Q: The target is a polyketide cyclase: MPVMQSRIIHLSVEKPWAEVYDFAANPGNMPRWAAGLAGGLEADGEDWIAKGGPLGEVRVNFAPHNEFGVIDHVVTLPDGLKVYNALRVTPNGSGTEVSFTLLRLEGMTDEDFEQDASAITADLEMLKSLLEAD

The starting binder is a nanobody: ELQLVESGGGLVQAGGSLTVSCAASGDTFGITTMGWSRQAPGKERELVAEITSDGITKYADTVKGRFTISRDNAKNTLYLQMNSLKPEDTAMYYCAALTYRYQIPIDHWGQGTQVTVSG

Predicted starting complex, target first:
């Protein structure tokens, strides 16, 4: 597997790190800001199940609670393929920097890659909006 | 953006055979599992068969031994060979594909192709 092209999608949230981490690291909140998960997540032991159509289950395993802002998670598809999503929150003065590392998967066109980058940006903007609205 | 188009439906006598197919076009990157479901009049949609990108198949009990699902990953085409057809197999047959991109798999559906089995 070659080293893939990458892009770090990031933004700043005007809220303390602990508040941002507590909200974003809770899988129960993720459907509120991650558009692809709007159908919901249901807990199943230490995993979460994304409810979709009839073509099988998608399982999501999240990093356990930690003090380093790691919200990484592994998505397991029905055929057993695993995709690693690197989501991080770090202090930025009195606020928080949120970042996602997007990788260009083999076979992606430039348009595919830009569409993924745009989707991540929109999700992070929704997360920011929810956190800053209180 | 992903388009799924079924074809090959029609009228067939009980005991006969028919193959339906589904062509995926457009944004086909990230297609993983594909499958067929069906909906008879007044019934809920029922999963009939599914096949993973590496060829693992699963069938509903009502069609096992009579139906065969297959796919051509290079052409993004899905097939359902239906043998020993019965009147109860009469339904609209829908192609489905599970795509994975950033975040979450999304199920996509075609418009369907009608299969009618007469006794």
């Amino acid at each position: 597997m070659p080293v893939m092209q990458s892009r770090i999608i990031h933004l700043s949230v005007e809220k303390p790190w602990a508040e941002v981490y507590d909200f974003a690291a809770n899988p129960g909140n993720m459907p509120r800001w991650a558009a692809g998960l709007a159908g919901g997540l249901e807990a199943d032991g230490e995993d979460w199940i994304a409810k979709g159509g009839p073509l099988g289950e998608v399982r999501v395993n999240f990093a356990p609670h930690n003090e380093f802002g790691v919200i990484d998670h592994v998505v397991t598809l029905p055929d057993g393929l695993k995709v690693y999503n690197a989501l991080r929150v770090t202090p930025n003065g009195s606020g928080t920097e949120v970042s996602f590392t997007l990788l260009r998967l083999e076979g992606m066109t430039d348009e595919d890659f830009e569409q993924d980058a745009s989707a991540i940006t929109a999700d992070l903007e929704m997360l920011k909006s929810l956190l800053e609205a209180d | 953006e992903l388009q799924l188009v079924e074809s090959g439906g029609g009228l067939v006598q009980a005991g006969g055979s028919l193959t339906v197919s589904c062509a995926a076009s457009g944004d086909t990157f990230g297609i993983t599992t594909m499958g067929w479901s069906r909906q008879a009049p007044g019934k809920e949609r029922e999963l009939v068969a599914e096949i993973t990108s590496d060829g693992i198949t699963k069938y509903a009990d009502t069609v096992k031994g009579r139906f065969t699902i297959s796919r051509d990953n290079a052409k993004n085409t899905l097939y359902l060979q239906m043998n020993s057809l019965k009147p109860e197999d009469t339904a609209m047959y829908y192609c489905a594909a599970l795509t994975y991109r950033y975040q979450i798999p999304i199920d996509h559906w075609g418009q369907g192709t009608q299969v009618t089995v007469s006794g």

All structures and binding effects here are computed predictions, with nothing measured.

The first variant carries Arg101Ile and Tyr102Leu, numbering sequentially along each chain. In the binder's CDR3 loop, Arg101 forms a salt bridge with target Asp116, while Tyr102 lies against target Phe100 and Ile120 and hydrogen-bonds to Asp123. Is this a worse binder than the starting design, our reference?

A: Yes, it is predicted to bind far worse, and no reliable pose emerges. Losing both polar attachments may be responsible, though the two effects cannot be separated.

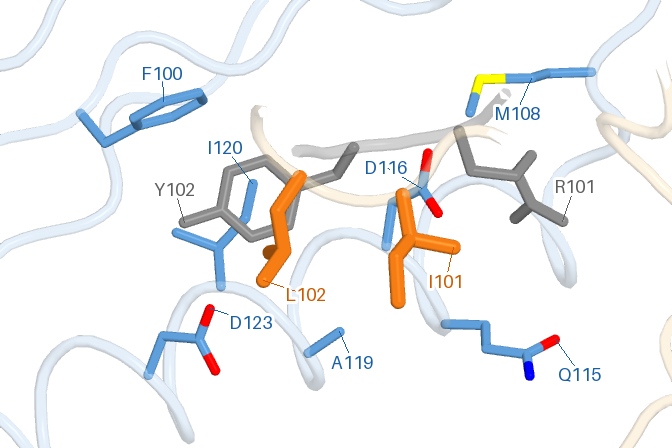
Arg101Ile and Tyr102Leu, with old side chains gray, new ones orange, and target residues, including Phe100, Asp116 and Asp123, blue. Only one of the repeated predictions is pictured each time, with dashes for its possible hydrogen bonds; the text counts only contacts that most of the models share.

Q: Phe29, in the binder's CDR1, rests on target Gly107 and Met108. With Phe29Pro, is binding tightened or loosened?

A: Loosened, by the look of the prediction, which cannot place the binder with confidence. Proline removes the aromatic surface and restricts the backbone, and either could matter.

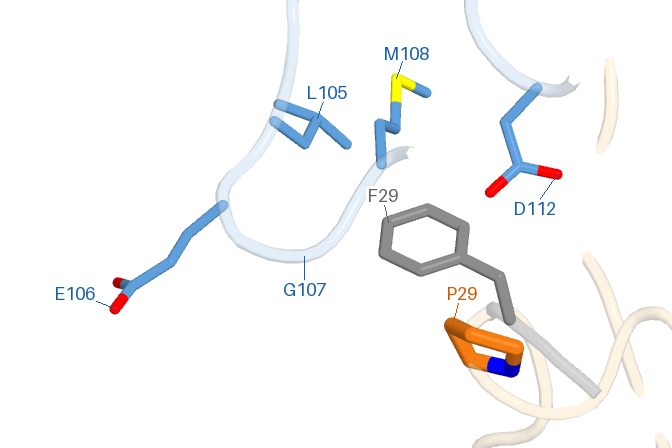
Phe29Pro overlaid on the reference pose, near target Gly107 and Met108.

Q: Binder Tyr100, in CDR3, touches target Leu77 and Val83. True or false: Tyr100Phe would boost affinity.

A: False; predicted affinity stays about level, and the reference stands. Phenylalanine keeps both contacts, suggesting that the hydroxyl adds little on this hydrophobic patch.

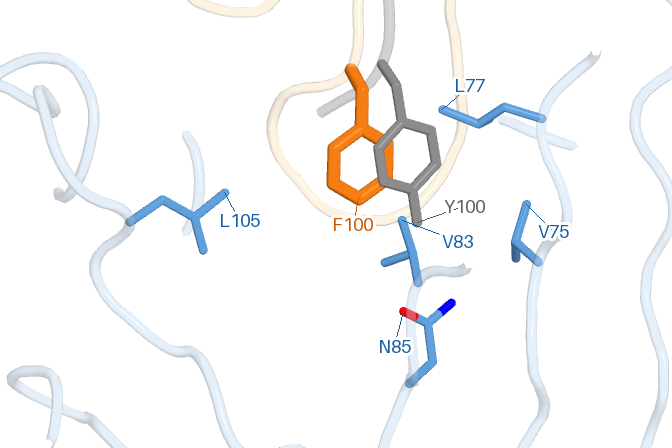
Tyr100Phe beside target Leu77 and Val83.

Q: Besides its salt bridge, binder Arg101 bonds to the backbone of target Asp112. Pro105, also in CDR3, sits against target Val58 and Leu77. What affinity change is expected for Arg101Ser with Pro105Arg?

A: A predicted increase, making this the new reference. Ser101 only grazes target Asp116, but Arg105 hydrogen-bonds to the backbone of target Ala50, Gly53 and Leu55. Binder Leu47 and Glu50 also gain contacts with target Pro54 and Gly56, respectively. A firmer hold on this target loop plausibly outweighs the lost salt bridge, though the pair alone cannot apportion credit.

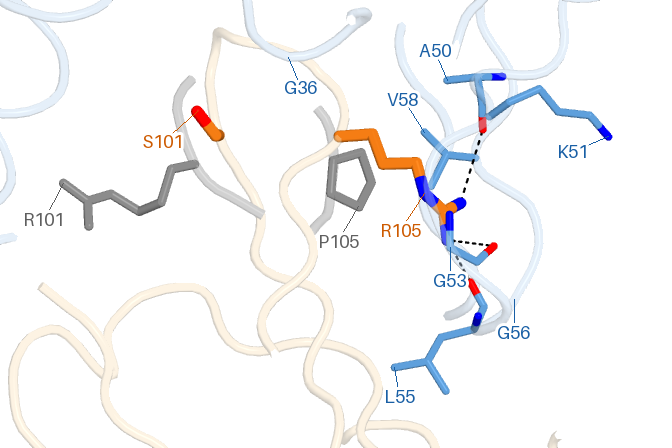
Pro105Arg and Arg101Ser, with target Ala50, Gly53, Leu55 and Val58.

Q: In CDR1, Asp27 lies near the like charges of target Glu111 and Asp112, and Gly35 brushes target Leu55. Is the variant with Asp27Gly and Gly35Arg predicted to bind more strongly?

A: No, it appears comparable and is not kept. The pose changes, and neither new residue holds a lasting contact. Any relief of charge repulsion brings no evident net gain.

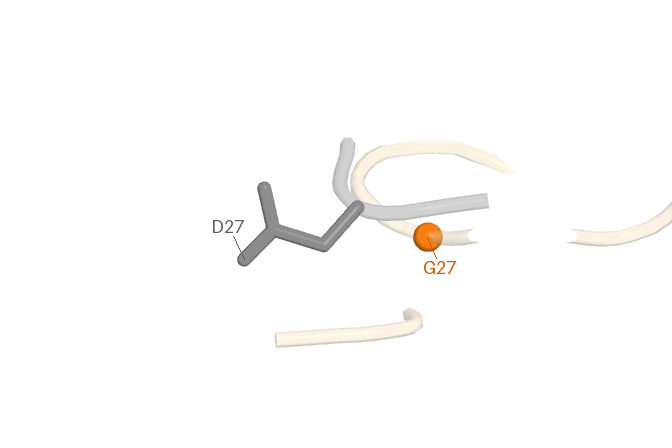
Asp27Gly, with the old binder overlaid on the new pose and no target residue close enough to draw.

Q: Binder Phe29 now touches target Leu105, Gly107 and Met108, while Gln103 in CDR3 meets target Ala119 and hydrogen-bonds to Asp123. Do Phe29Ser and Gln103His make a worse binder than the reference?

A: Yes, much worse in the prediction, with no dependable pose. Both variants that replace Phe29 suffer, hinting that its ring matters, but Gln103His may contribute here.

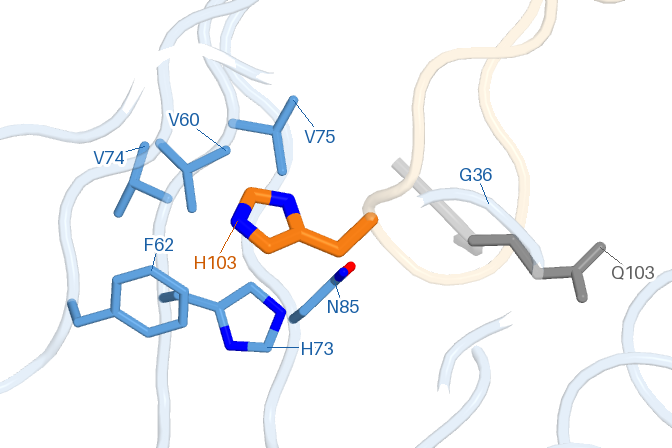
Gln103His overlaid on the reference pose, near target His73, Val75 and Asn85.

Q: Binder Arg105 bonds to the backbone of target Ala50, Gly53 and Leu55. Does Arg105Ile tighten or loosen binding?

A: It is predicted to loosen it. Isoleucine finds no stable contact, and binder Leu47 leaves target Pro54. A hydrocarbon side chain cannot donate hydrogen bonds, which probably explains the loss.

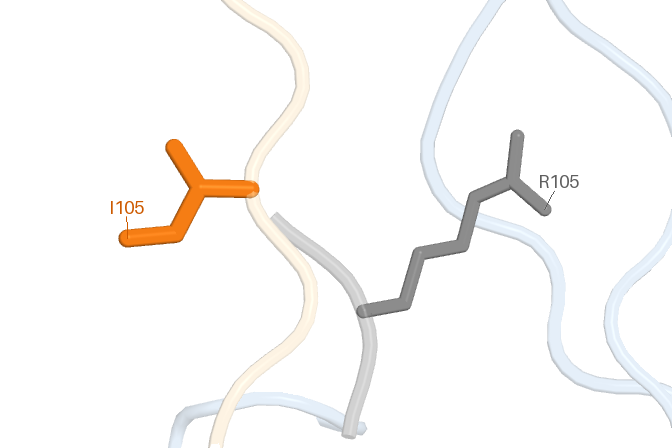
Arg105Ile, with the old binder superimposed on the new pose and no target residue in drawing range.

Q: True or false: Arg105Asn, placing a polar amide at that same backbone-binding position, would raise affinity.

A: False; computed affinity goes down. Asn105 has no persistent partner on the target. It can donate hydrogen bonds, but is probably too short to reach the loop.

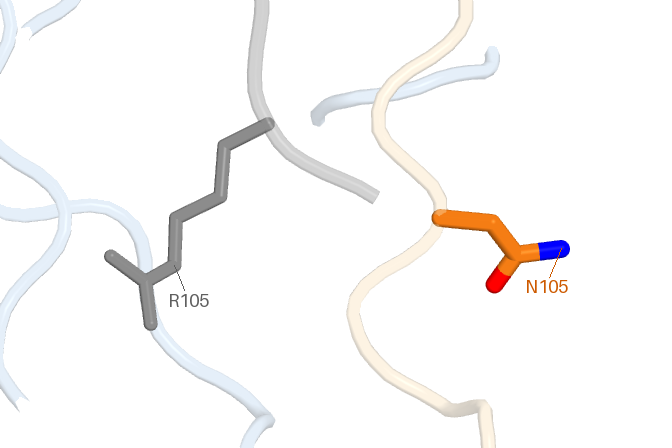
Arg105Asn, with the old binder laid over the new pose and no target residue near enough to show.

Q: In CDR3, Ile106 lightly touches target Gly36, and Asp107 skims target Gly52, Gly53 and Pro54. What is the expected affinity change with Ile106His and Asp107Ser?

A: None to speak of is predicted, so the reference stays. In an altered pose, His106 leans on target Leu55 and Ser107 makes no regular contact. Neither original side chain seems essential.

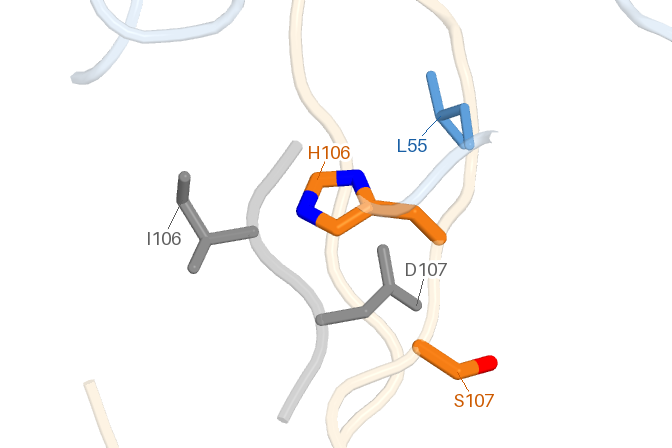
Ile106His and Asp107Ser near target Leu55, with the old binder overlaid on the new pose.

Q: Thr33, in CDR1, sits against target Leu55. Is the Thr33Val variant predicted to bind more strongly?

A: Yes, it appears to, and it becomes the reference. Val33 keeps target Leu55 and adds Pro78. Its binder neighbour Thr32 gains contacts with target Leu77 and Pro78 and a hydrogen bond to the Asp79 backbone. Swapping a hydroxyl for a methyl preserves the branched shape and likely suits these nonpolar surroundings better.

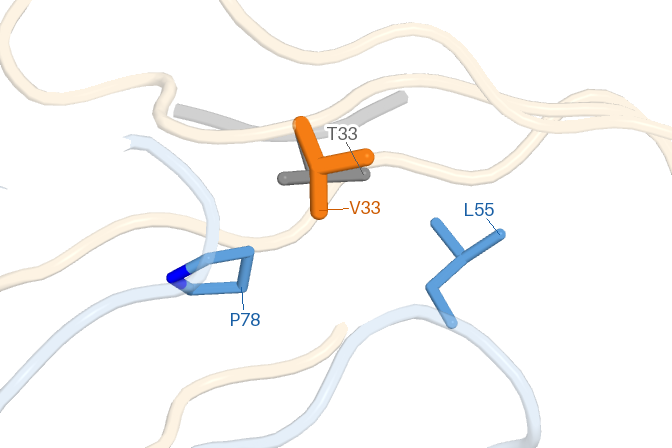
Thr33Val beside target Leu55 and Pro78.

Q: In CDR3, Ala96 contacts target Leu55, and Ile104 contacts target Leu37 and Val75. Is the binder worse after Ala96Phe and Ile104Val?

A: Yes, its modelled binding is far worse, without a credible pose. Phenylalanine may crowd target Leu55, or valine may leave a hydrophobic gap; neither is tried alone.

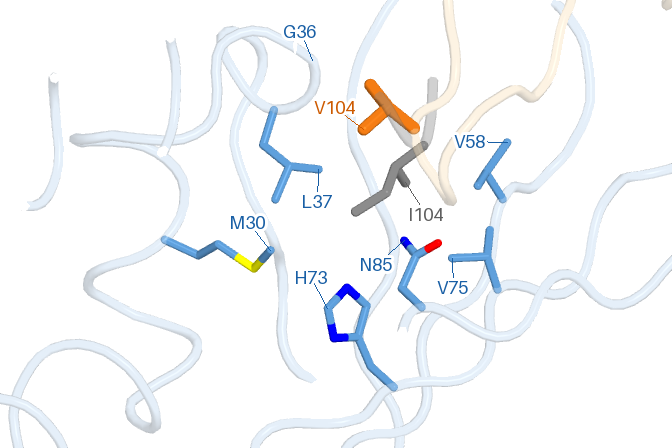
Ile104Val overlaid on the reference pose, near target Leu37 and Val75.

Q: Binder Arg105 now bonds to the backbone of target Gly53, Leu55 and Gly56. With Arg105Lys, is binding tightened or loosened?

A: Greatly loosened, according to the prediction. Lysine fails to settle on the target, so positive charge alone seems insufficient. Arginine's flat guanidinium group can span several backbone carbonyls in a way that a single amino group may not match.

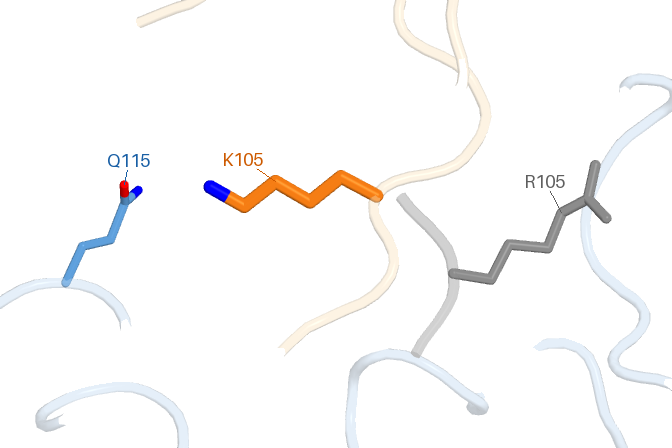
Arg105Lys with target Gln115, the old binder overlaid on the new pose.

Q: Asp54, in CDR2, just reaches target Asp79. Binder Tyr102 lies against target Phe100, Asp116 and Ile120 and bonds to Asp123. True or false: Asp54Tyr with Tyr102Arg would boost affinity.

A: False; predicted affinity falls sharply. Tyr54 rests on target Asp79, and Arg102 hydrogen-bonds to target Asn85 and the backbone of Tyr84 and Leu103. These contacts do not explain the fall, although putting a charge beside target Phe100 and Ile120 could be costly.

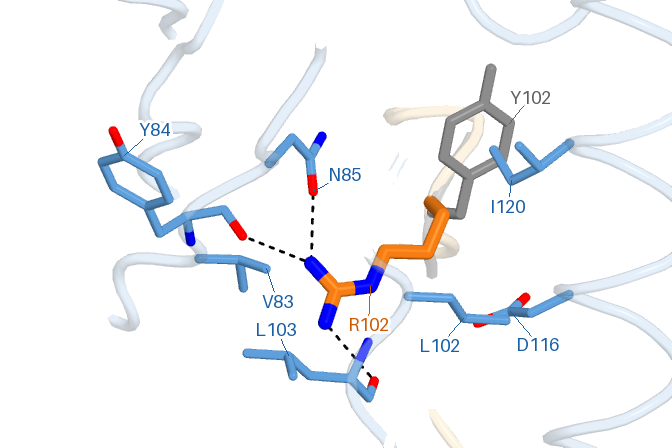
Tyr102Arg among target Tyr84, Asn85, Leu103, Asp116 and Ile120.

Q: Alongside its hydrogen bonds, binder Arg105 presses against target Ala50, Gly52 and Val58. What affinity change is expected for Arg105Tyr?

A: A large predicted decrease. Tyr105 loses the backbone bonds and lies against target Leu37, Val58 and Val75, while binder Ile104 loses its hold on Leu37 and Val75. The ring seems to displace its own neighbour.

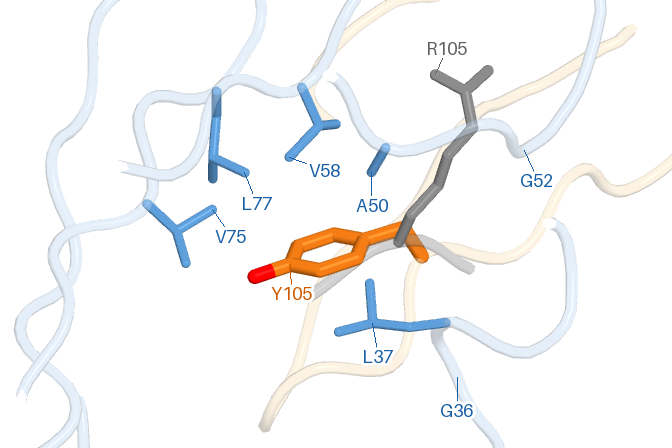
Arg105Tyr with target Leu37, Val58 and Val75.

Q: Leu98, in CDR3, touches target Pro78. Is the Leu98Phe variant predicted to bind more strongly?

A: No, it appears to bind far more weakly, and its placement is uncertain. A rigid aromatic ring may be too bulky for the space leucine occupies.

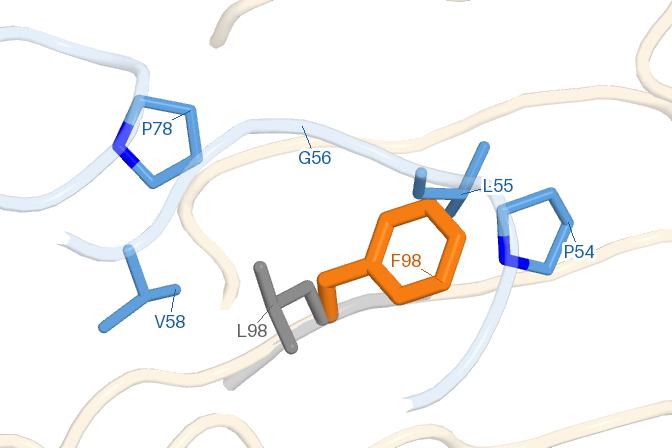
Leu98Phe overlaid on the reference pose, near target Leu55 and Pro78.

Q: Binder Ser101 makes only glancing contact with target Asp116. Does Ser101Ile give a worse binder than the reference?

A: Yes, predicted binding is much worse. Ile101 also scarcely meets Asp116, while binder Tyr102 loses its packing against target Asp116 and Asp123 and its hydrogen bond to the latter. A branched hydrophobic residue beside this acidic surface may shift the tyrosine out of place.

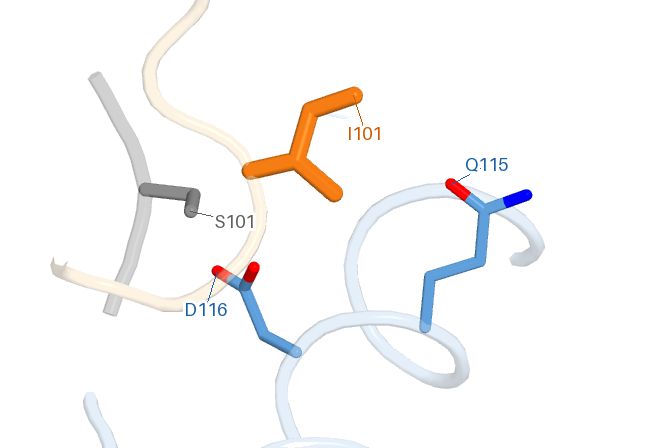
Ser101Ile beside target Gln115 and Asp116.

Q: Arg105Ser puts a small hydroxyl side chain where arginine holds the target's Gly53 loop. Is binding tightened or loosened?

A: Loosened considerably, in the modelling. Ser105 merely brushes target Val58, and binder Thr32 loses its contacts with target Pro78 and Asp79. Serine presumably lacks the reach, and the disturbance seems to extend to CDR1.

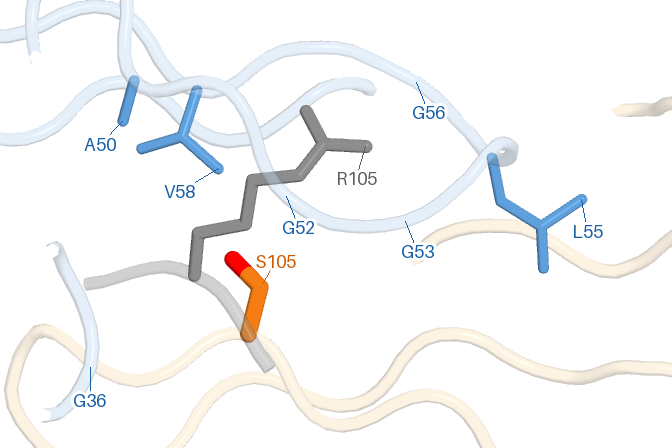
Arg105Ser with target Gly53, Leu55, Gly56 and Val58.

Q: Binder Tyr100 now rests on target Leu77, Val83 and Leu105. True or false: Tyr100Val would boost affinity.

A: True, predicted affinity goes up, and this becomes the reference. Val100 nestles against target Leu77 and Leu81. Binder Leu98 regains target Leu55, and binder Tyr102 recovers a backbone hydrogen bond to target Asn85. Since phenylalanine changes little in the starting design, the benefit may come from replacing the ring with a compact hydrophobic group that lets CDR3 settle.

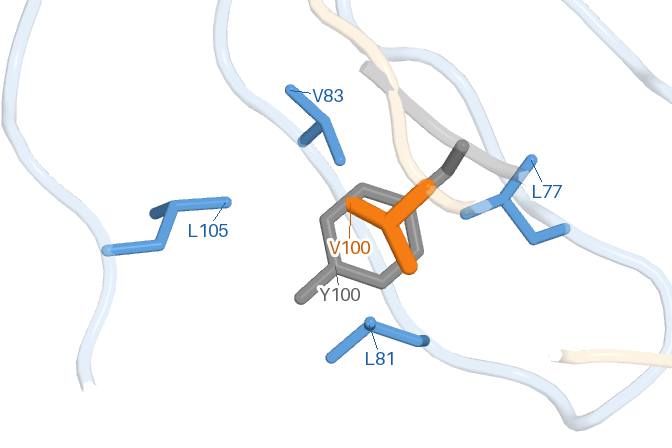
Tyr100Val among target Leu77, Leu81, Val83 and Leu105.

Q: Which design is best overall?

A: The one carrying Thr33Val, Tyr100Val, Arg101Ser and Pro105Arg. It is predicted to bind far better than the start, with a confidently modelled interface. Its sequence is: ELQLVESGGGLVQAGGSLTVSCAASGDTFGITVMGWSRQAPGKERELVAEITSDGITKYADTVKGRFTISRDNAKNTLYLQMNSLKPEDTAMYYCAALTVSYQIRIDHWGQGTQVTVSG

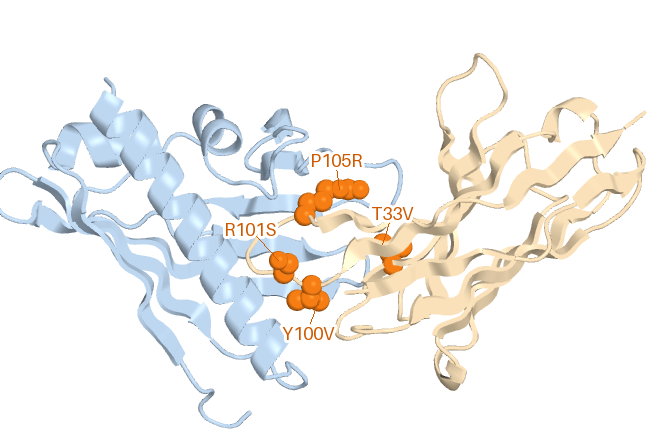
The final complex, with the target pale blue, the binder pale orange, and side chains that differ from the start as orange spheres.

Q: What does this target want from a binder?

A: The predictions most clearly favor arginine at binder position 105, bonding to the backbone of target Gly53, Leu55 and Gly56. Isoleucine, asparagine, lysine, tyrosine and serine all fall short there. They also favor modestly sized hydrophobic side chains: binder Val33 and Leu98 against target Leu55 and Pro78, and binder Val100 against target Leu77 and Leu81.

Binder Phe29 on target Met108, Tyr102 on target Phe100 and Ile120, Ala96 on target Leu55, and Ile104 on target Leu37 and Val75 all look worth keeping, though that evidence comes mostly from paired mutations. At binder position 101, beside target Asp116, small polar serine is preferred to isoleucine.

The predictions argue against proline at binder position 29, aromatic bulk at 98, and mutations that gain a local contact while pulling neighbouring residues off the target.